Designing a Minibinder for a Bacterial MPN Domain Protein

The target is a bacterial MPN domain-containing protein, and the binder is a helical miniprotein of 63 residues.

Target sequence: MGLTLDTQHQLAIENHAESTYPEECCGLLLGKHRGEVKTLLEVLPTPNNWDSEAADAYATVEGKPQGDYSRQRRFSIAPEVLLRAQKDARDRNLDIIGIYHSHPDHPAVPSEFDRAIAWQQYSYIIVAVEEGKACDFRSWSLDEHHQFQPEETIIIKG

Starting binder: QNELAEKLLRKLRELATKIRDRPGELIHVYIFIRFVERFESSGRPNEEDLEEVLHFIDIIVRR

Here is the predicted structure of the unmutated complex.
Amino acid sequence: MGLTLDTQHQLAIENHAESTYPEECCGLLLGKHRGEVKTLLEVLPTPNNWDSEAADAYATVEGKPQGDYSRQRRFSIAPEVLLRAQKDARDRNLDIIGIYHSHPDHPAVPSEFDRAIAWQQYSYIIVAVEEGKACDFRSWSLDEHHQFQPEETIIIKG
Amino acid sequence: QNELAEKLLRKLRELATKIRDRPGELIHVYIFIRFVERFESSGRPNEEDLEEVLHFIDIIVRR
């Protein structure tokens, strides 16, 4: 029940978050499971694909309107991007172990939308970016009641 | 009609009925249903992407 990563992974995620401000950035976490511990091996940045089509798809499934949110408050990873990352990871004997995204001018705390779309066993890294500077970096995972809990995170010097 | 696409839609719709207690995964099952339906109407995304949806289904089923 935890995530191990190195400082270069953290830097890559924070740089992506800062360069995408004031929009949310997103990307995939590739790595391995070792029992209950996940080890991050590669950060895969992805385009934030949030648009009116994405909003409609999520609204249709959730039954709630999503069309008044922008990429400053929402992110989406295109299905093609996710599938191709899944194949690439499998070909390299890696797993997709989680997702990261940023919160421009909001705390590194999951929203209700983040919880609603989350998968069990994935790590969810959130980076708070305040006025263009990364200021908080937290990892979260779902408990057995589908509620986010802080995930123990070990950052080692790479 | 693409036979792989028809098979995928059948599997995805069946899977959706079985995983109602996993809402995040369920949302993505519905996203992939729309994805496969788009292929049937336009030929995009490509067939390799469709084949990869089978692996997505296997991942969800094994859990």

The site includes helical stretches of the target at E53 to E62 and P79 to R90, the segment from A116 to Q121 that runs from a helix into a loop, and H146 on a strand. The binder meets it with its second and third helices. Every structure and effect described here is computed, and none rests on a binding measurement. All mutations are in the binder, and each variant is made from and compared with the running best, initially the starting design.

1. The F35Q variant is predicted to bind much less strongly. F35, in the second helix, rests against target P79, E80 and L83. Glutamine only grazes P79 and E80 and loses L83, while binder F32 loses target L82. A polar amide seems a poor substitute for a ring on this largely nonpolar patch.

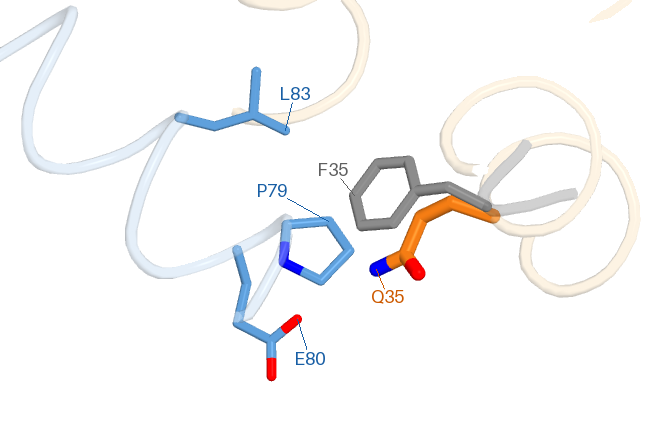
F35Q beside target P79, E80 and L83, with the old side chain gray, the new one orange and target residues blue. These views use one predicted model apiece and draw its polar contacts as dashes; only those that persist from model to model count as bonds in the text.

2. For F35M with P45T, the predicted binding outlook is negative. Methionine keeps the ring's target partners, although binder F32 again loses target L82. Loop position 45 only brushes target E80 as either residue. A flexible chain may fill the patch less well than a ring, but the loss of proline could also contribute.

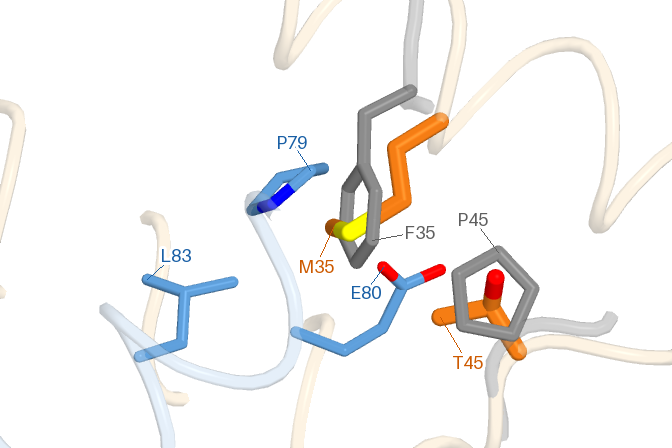
F35M and P45T with target P79, E80 and L83.

3. Swap in F35R and the binder is predicted to end up much weaker. The variant has no reliable modelled pose, so its contacts are unknown. Placing a charge against target P79 and L83 plausibly costs more than nearby E80 can repay.

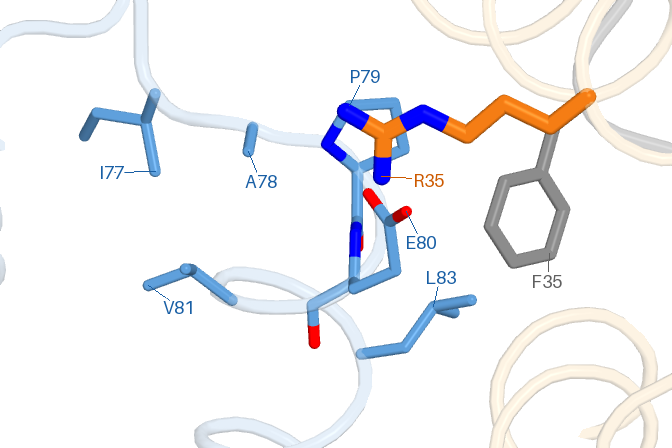
F35R, overlaid on the starting design's pose, near target P79, E80 and L83.

4. The F32D variant is expected to bind far less strongly. F32, a turn earlier in the same helix, lies against target P79, L82 and L83. With aspartate, the complex cannot be placed with confidence. A short, charged side chain presumably leaves these hydrocarbon groups uncovered and is costly to bury.

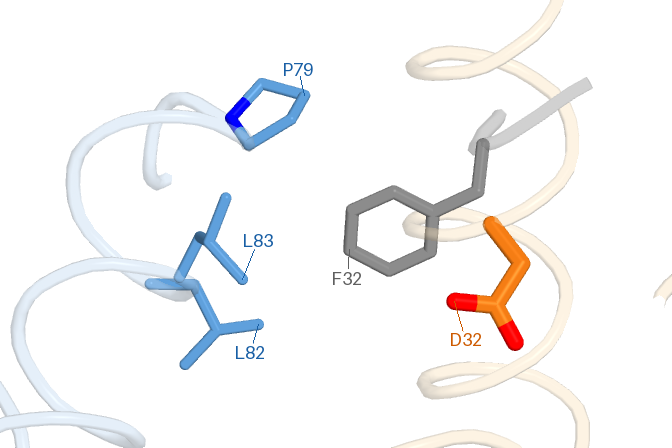
F32D with target P79, L82 and L83.

5. For R63Q, the computed binding outlook is positive. The C-terminal arginine makes only glancing contact with target W119, Q120 and Q121, whereas glutamine settles against Q121. The shorter, neutral side chain may fit better beside this polar loop. The variant becomes the running best.

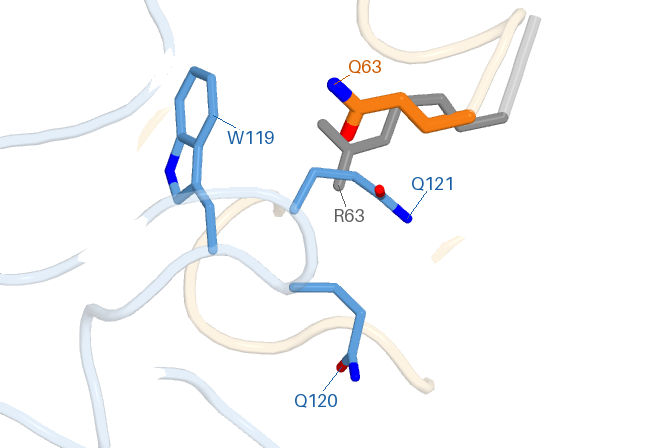
R63Q with target W119, Q120 and Q121.

6. Swap in H28F and predicted binding stays about the same. H28, in the second helix, lies against target W119 and hydrogen-bonds to it. Phenylalanine gives up the bond but keeps the packing and reaches target L82, so the bond appears dispensable. The mutation is not kept.

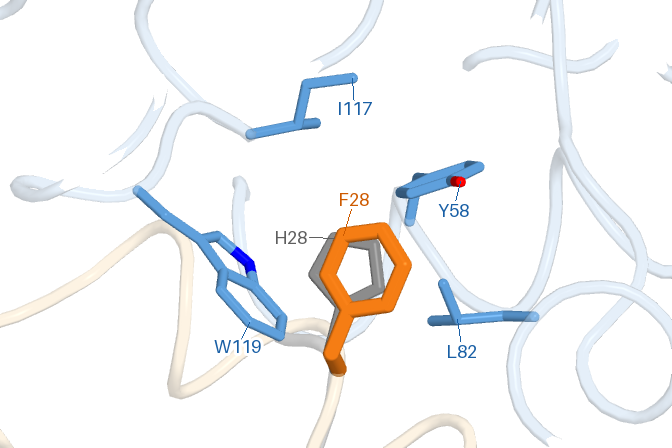
H28F with target Y58, L82, I117 and W119.

7. The P23L variant is predicted to bind much less strongly. P23, at the start of the second helix, sits against target H146. Leucine instead meets target V61, E62 and A116. Binder E25 loses its hydrogen bond to the target Q120 backbone, and binder I31 leaves target Y58. Proline's compact, rigid ring may help seat this end of the helix.

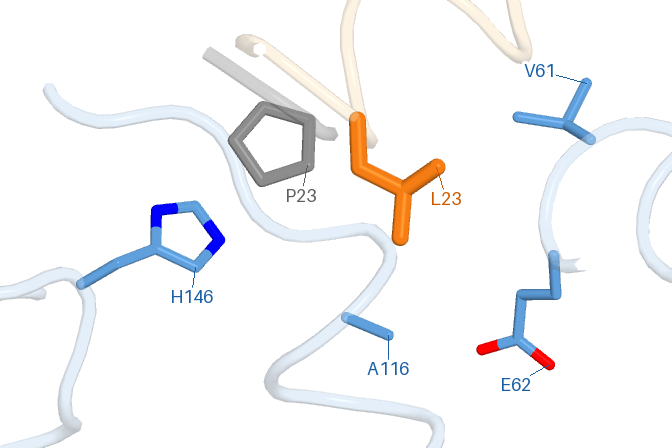
P23L with target V61, E62, A116 and H146.

8. For E25S, the modelled binding outlook is strongly negative. E25 lies along target W119 and hydrogen-bonds to the Q120 backbone, while serine holds no lasting contact. Binder P23 loses target H146, and binder G24 loses its bond to target W119. New contacts elsewhere, including binder I27 with target A116, do not compensate. Glutamate's reach and carboxylate seem to anchor the helix to the loop.

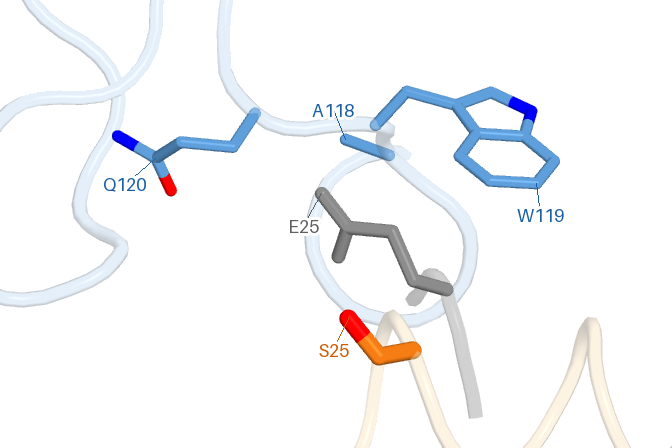
E25S with target A118, W119 and Q120.

9. Swap in R38Q and the binder is expected to bind much like the running best. The salt bridge from R38, late in the second helix, to target E53 becomes a hydrogen bond, and binder R44 gains a salt bridge to target E80. A charge at 38 appears optional, and arginine stays.

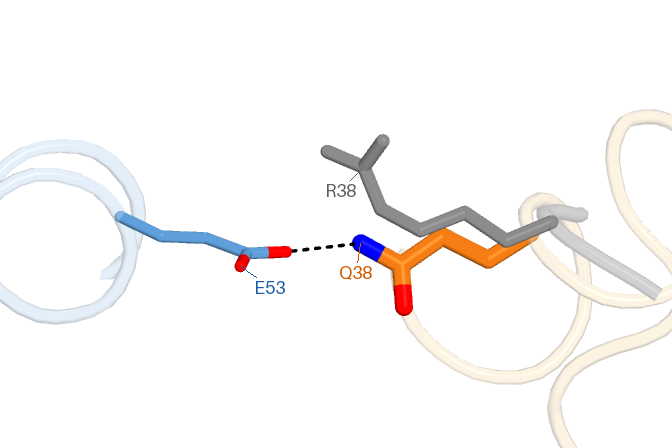
R38Q with target E53.

10. The H55E and F56Y variant is predicted to bind far less strongly. In the third helix, H55 rests on target R90, but glutamate only skims R90 and Q86 despite its opposite charge to the arginine. Tyrosine keeps the contact of F56 with target W119. Binder G24 and E25, however, lose their hydrogen bonds to the target loop. The added hydroxyl may disturb that region, but the two mutations cannot be separated.

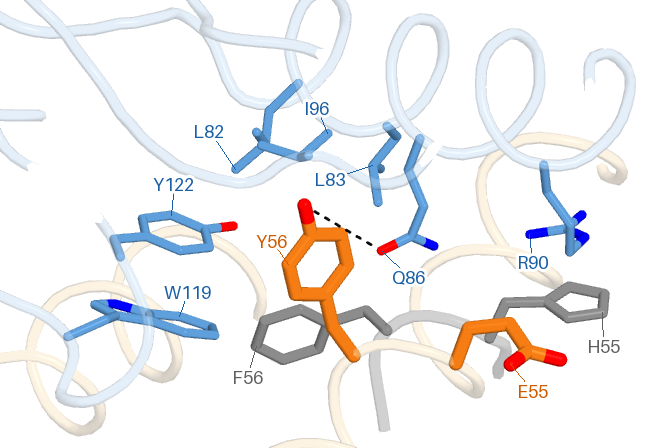
H55E and F56Y with target L82, L83, Q86, R90 and W119.

11. For H28Q with F56W, the predicted binding outlook is positive. Both positions still lie against target W119, though glutamine lacks the histidine's hydrogen bond. Binder I27 and I31 gain target A57, and binder Y30 gains target T60, while packing against target Y58, L82 and Q86 thins. The larger indole may cover W119 better, but neither mutation can be credited alone. Both join R63Q in the running best.

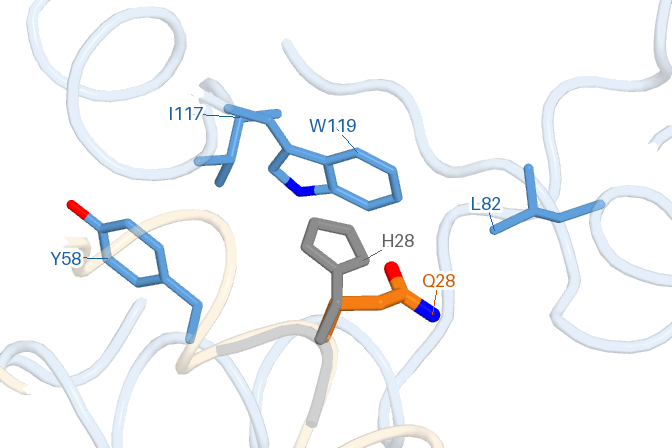
H28Q with target Y58, L82, I117 and W119.

12. Swap in Y30R and predicted binding is about unchanged. Y30, in the second helix, covers target T60 and V61, whereas arginine just brushes T60. Binder G24 loses a backbone hydrogen bond to target A116, and binder I31 regains target Y58. The ring seems to contribute little, and the mutation is not kept.

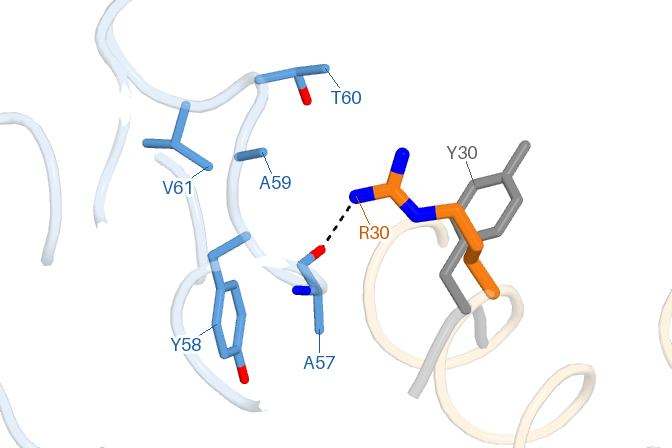
Y30R with target A57, Y58, T60 and V61.

13. The E48T and E52N variant is predicted to bind less strongly. In the third helix, the faint contact of E48 with target K87 disappears. Asparagine at 52 still touches target L83 and K87, but loses the side-chain hydrogen bond to Q86, and the salt bridge to R90 becomes a hydrogen bond. Binder R34 also loses its salt bridge to target D56. Removing two acids beside a basic patch may explain the decline, although neither mutation is tested alone.

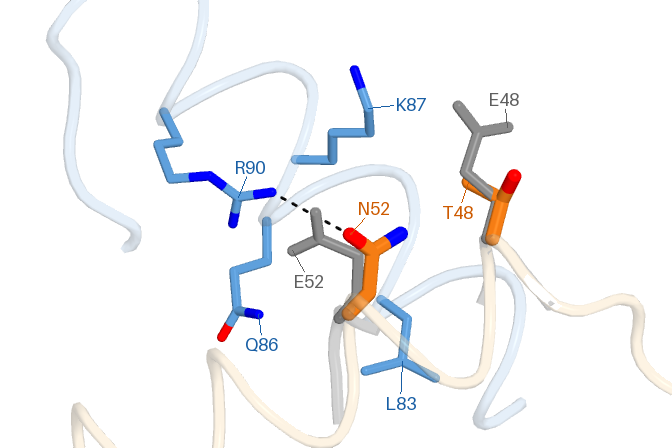
E48T and E52N with target L83, Q86, K87 and R90.

14. For R34K, the computed binding outlook is neutral. R34, in the second helix, forms a salt bridge with target D56, while lysine finds no steady partner. Such a pair may be worth little when water competes for both charges. The running best is unchanged.

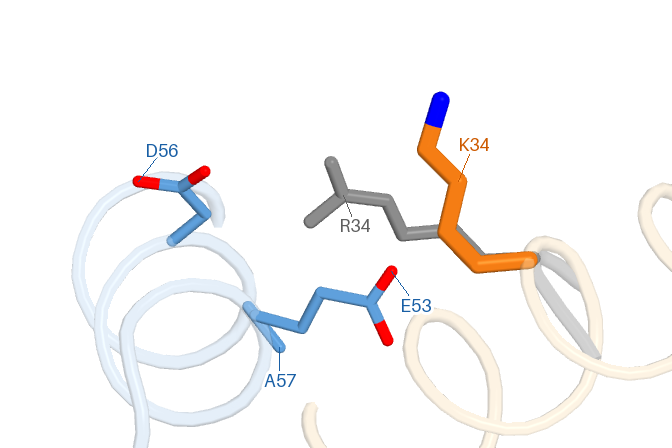
R34K with target E53, D56 and A57.

15. Swap in F32Y and R38A and the binder is predicted to bind about as strongly. Tyrosine keeps target L83 but loses P79. Alanine gives up the salt bridge to target E53, and binder R44 again pairs with target E80. Unlike aspartate, tyrosine preserves a ring at 32, which may be why it is tolerated in this pair. Neither mutation is kept.

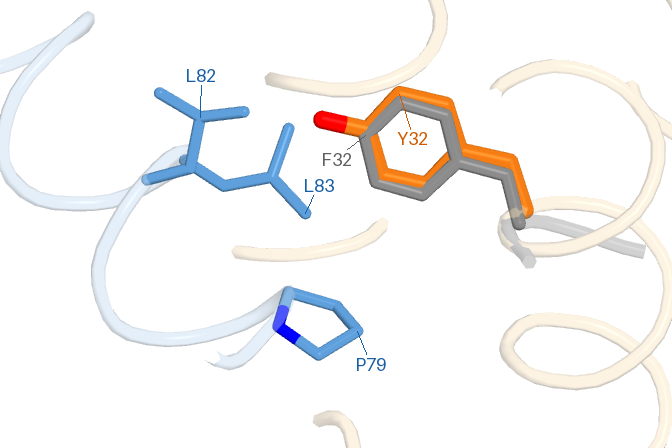
F32Y with target P79, L82 and L83.

16. The G24F variant is expected to bind much less strongly. The backbone of G24 hydrogen-bonds to target A116 and W119. Phenylalanine touches target R115, A116 and H146, but those bonds vanish, and binder P23 and E25 lose their holds on target H146, W119 and Q120. The bulky ring likely prevents the close approach that glycine allows.

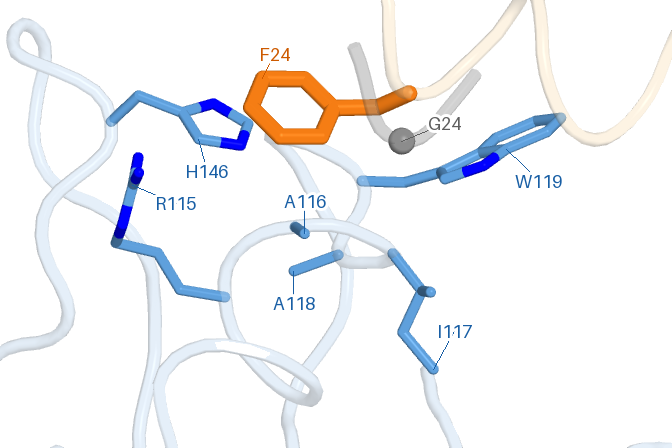
G24F with target R115, A116, W119 and H146.

17. For L26E, the modelled binding outlook is neutral. L26, early in the second helix, touches target V61, and glutamate makes no lasting contact. Binder I27 loses target A57 and V61, while binder I31 regains target Y58. This edge of the interface appears forgiving, and leucine stays.

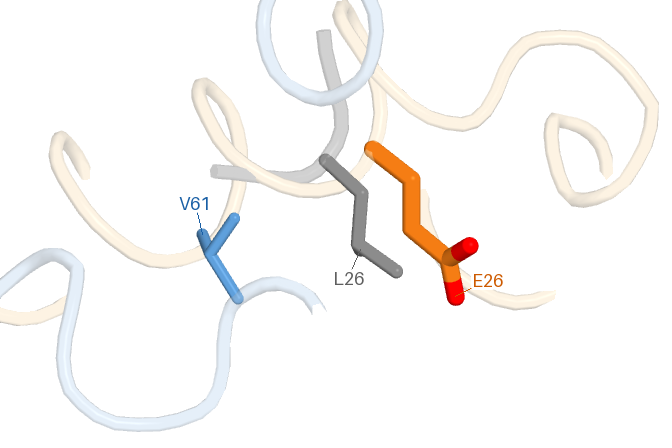
L26E with target V61.

The best design overall is variant 11, which carries H28Q, F56W and R63Q. Its interface is modelled with confidence, and it is predicted to bind far better than the starting design.

Final binder: QNELAEKLLRKLRELATKIRDRPGELIQVYIFIRFVERFESSGRPNEEDLEEVLHWIDIIVRQ

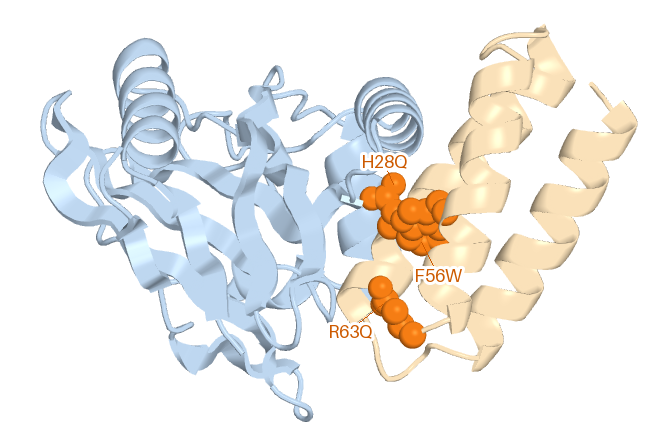
The final complex, with the target pale blue, the binder pale orange and the side chains that differ from the start shown as orange spheres.

The predictions favor a binder that holds two regions of this target. At the patch around target P79 and L83, they favor aromatic rings at binder positions 32 and 35, with phenylalanine the best tested at 35. Around target W119, Q120 and H146, they favor proline at 23, glycine at 24 for a close backbone approach, and glutamate at 25 to reach the Q120 backbone. Glutamine at 28 and tryptophan at 56 are favored as a pair against target W119, as is glutamine at 63 beside target Q121. Glutamate at 52 appears to suit target Q86 and R90, though it is changed only together with 48.

Binder positions 26, 30, 34 and 38 tolerate the substitutions tried, even when a contact is lost. The predictions argue against glutamine or arginine at 35, aspartate at 32, bulk at 23 or 24, a short side chain at 25, and the pairs H55E with F56Y and E48T with E52N.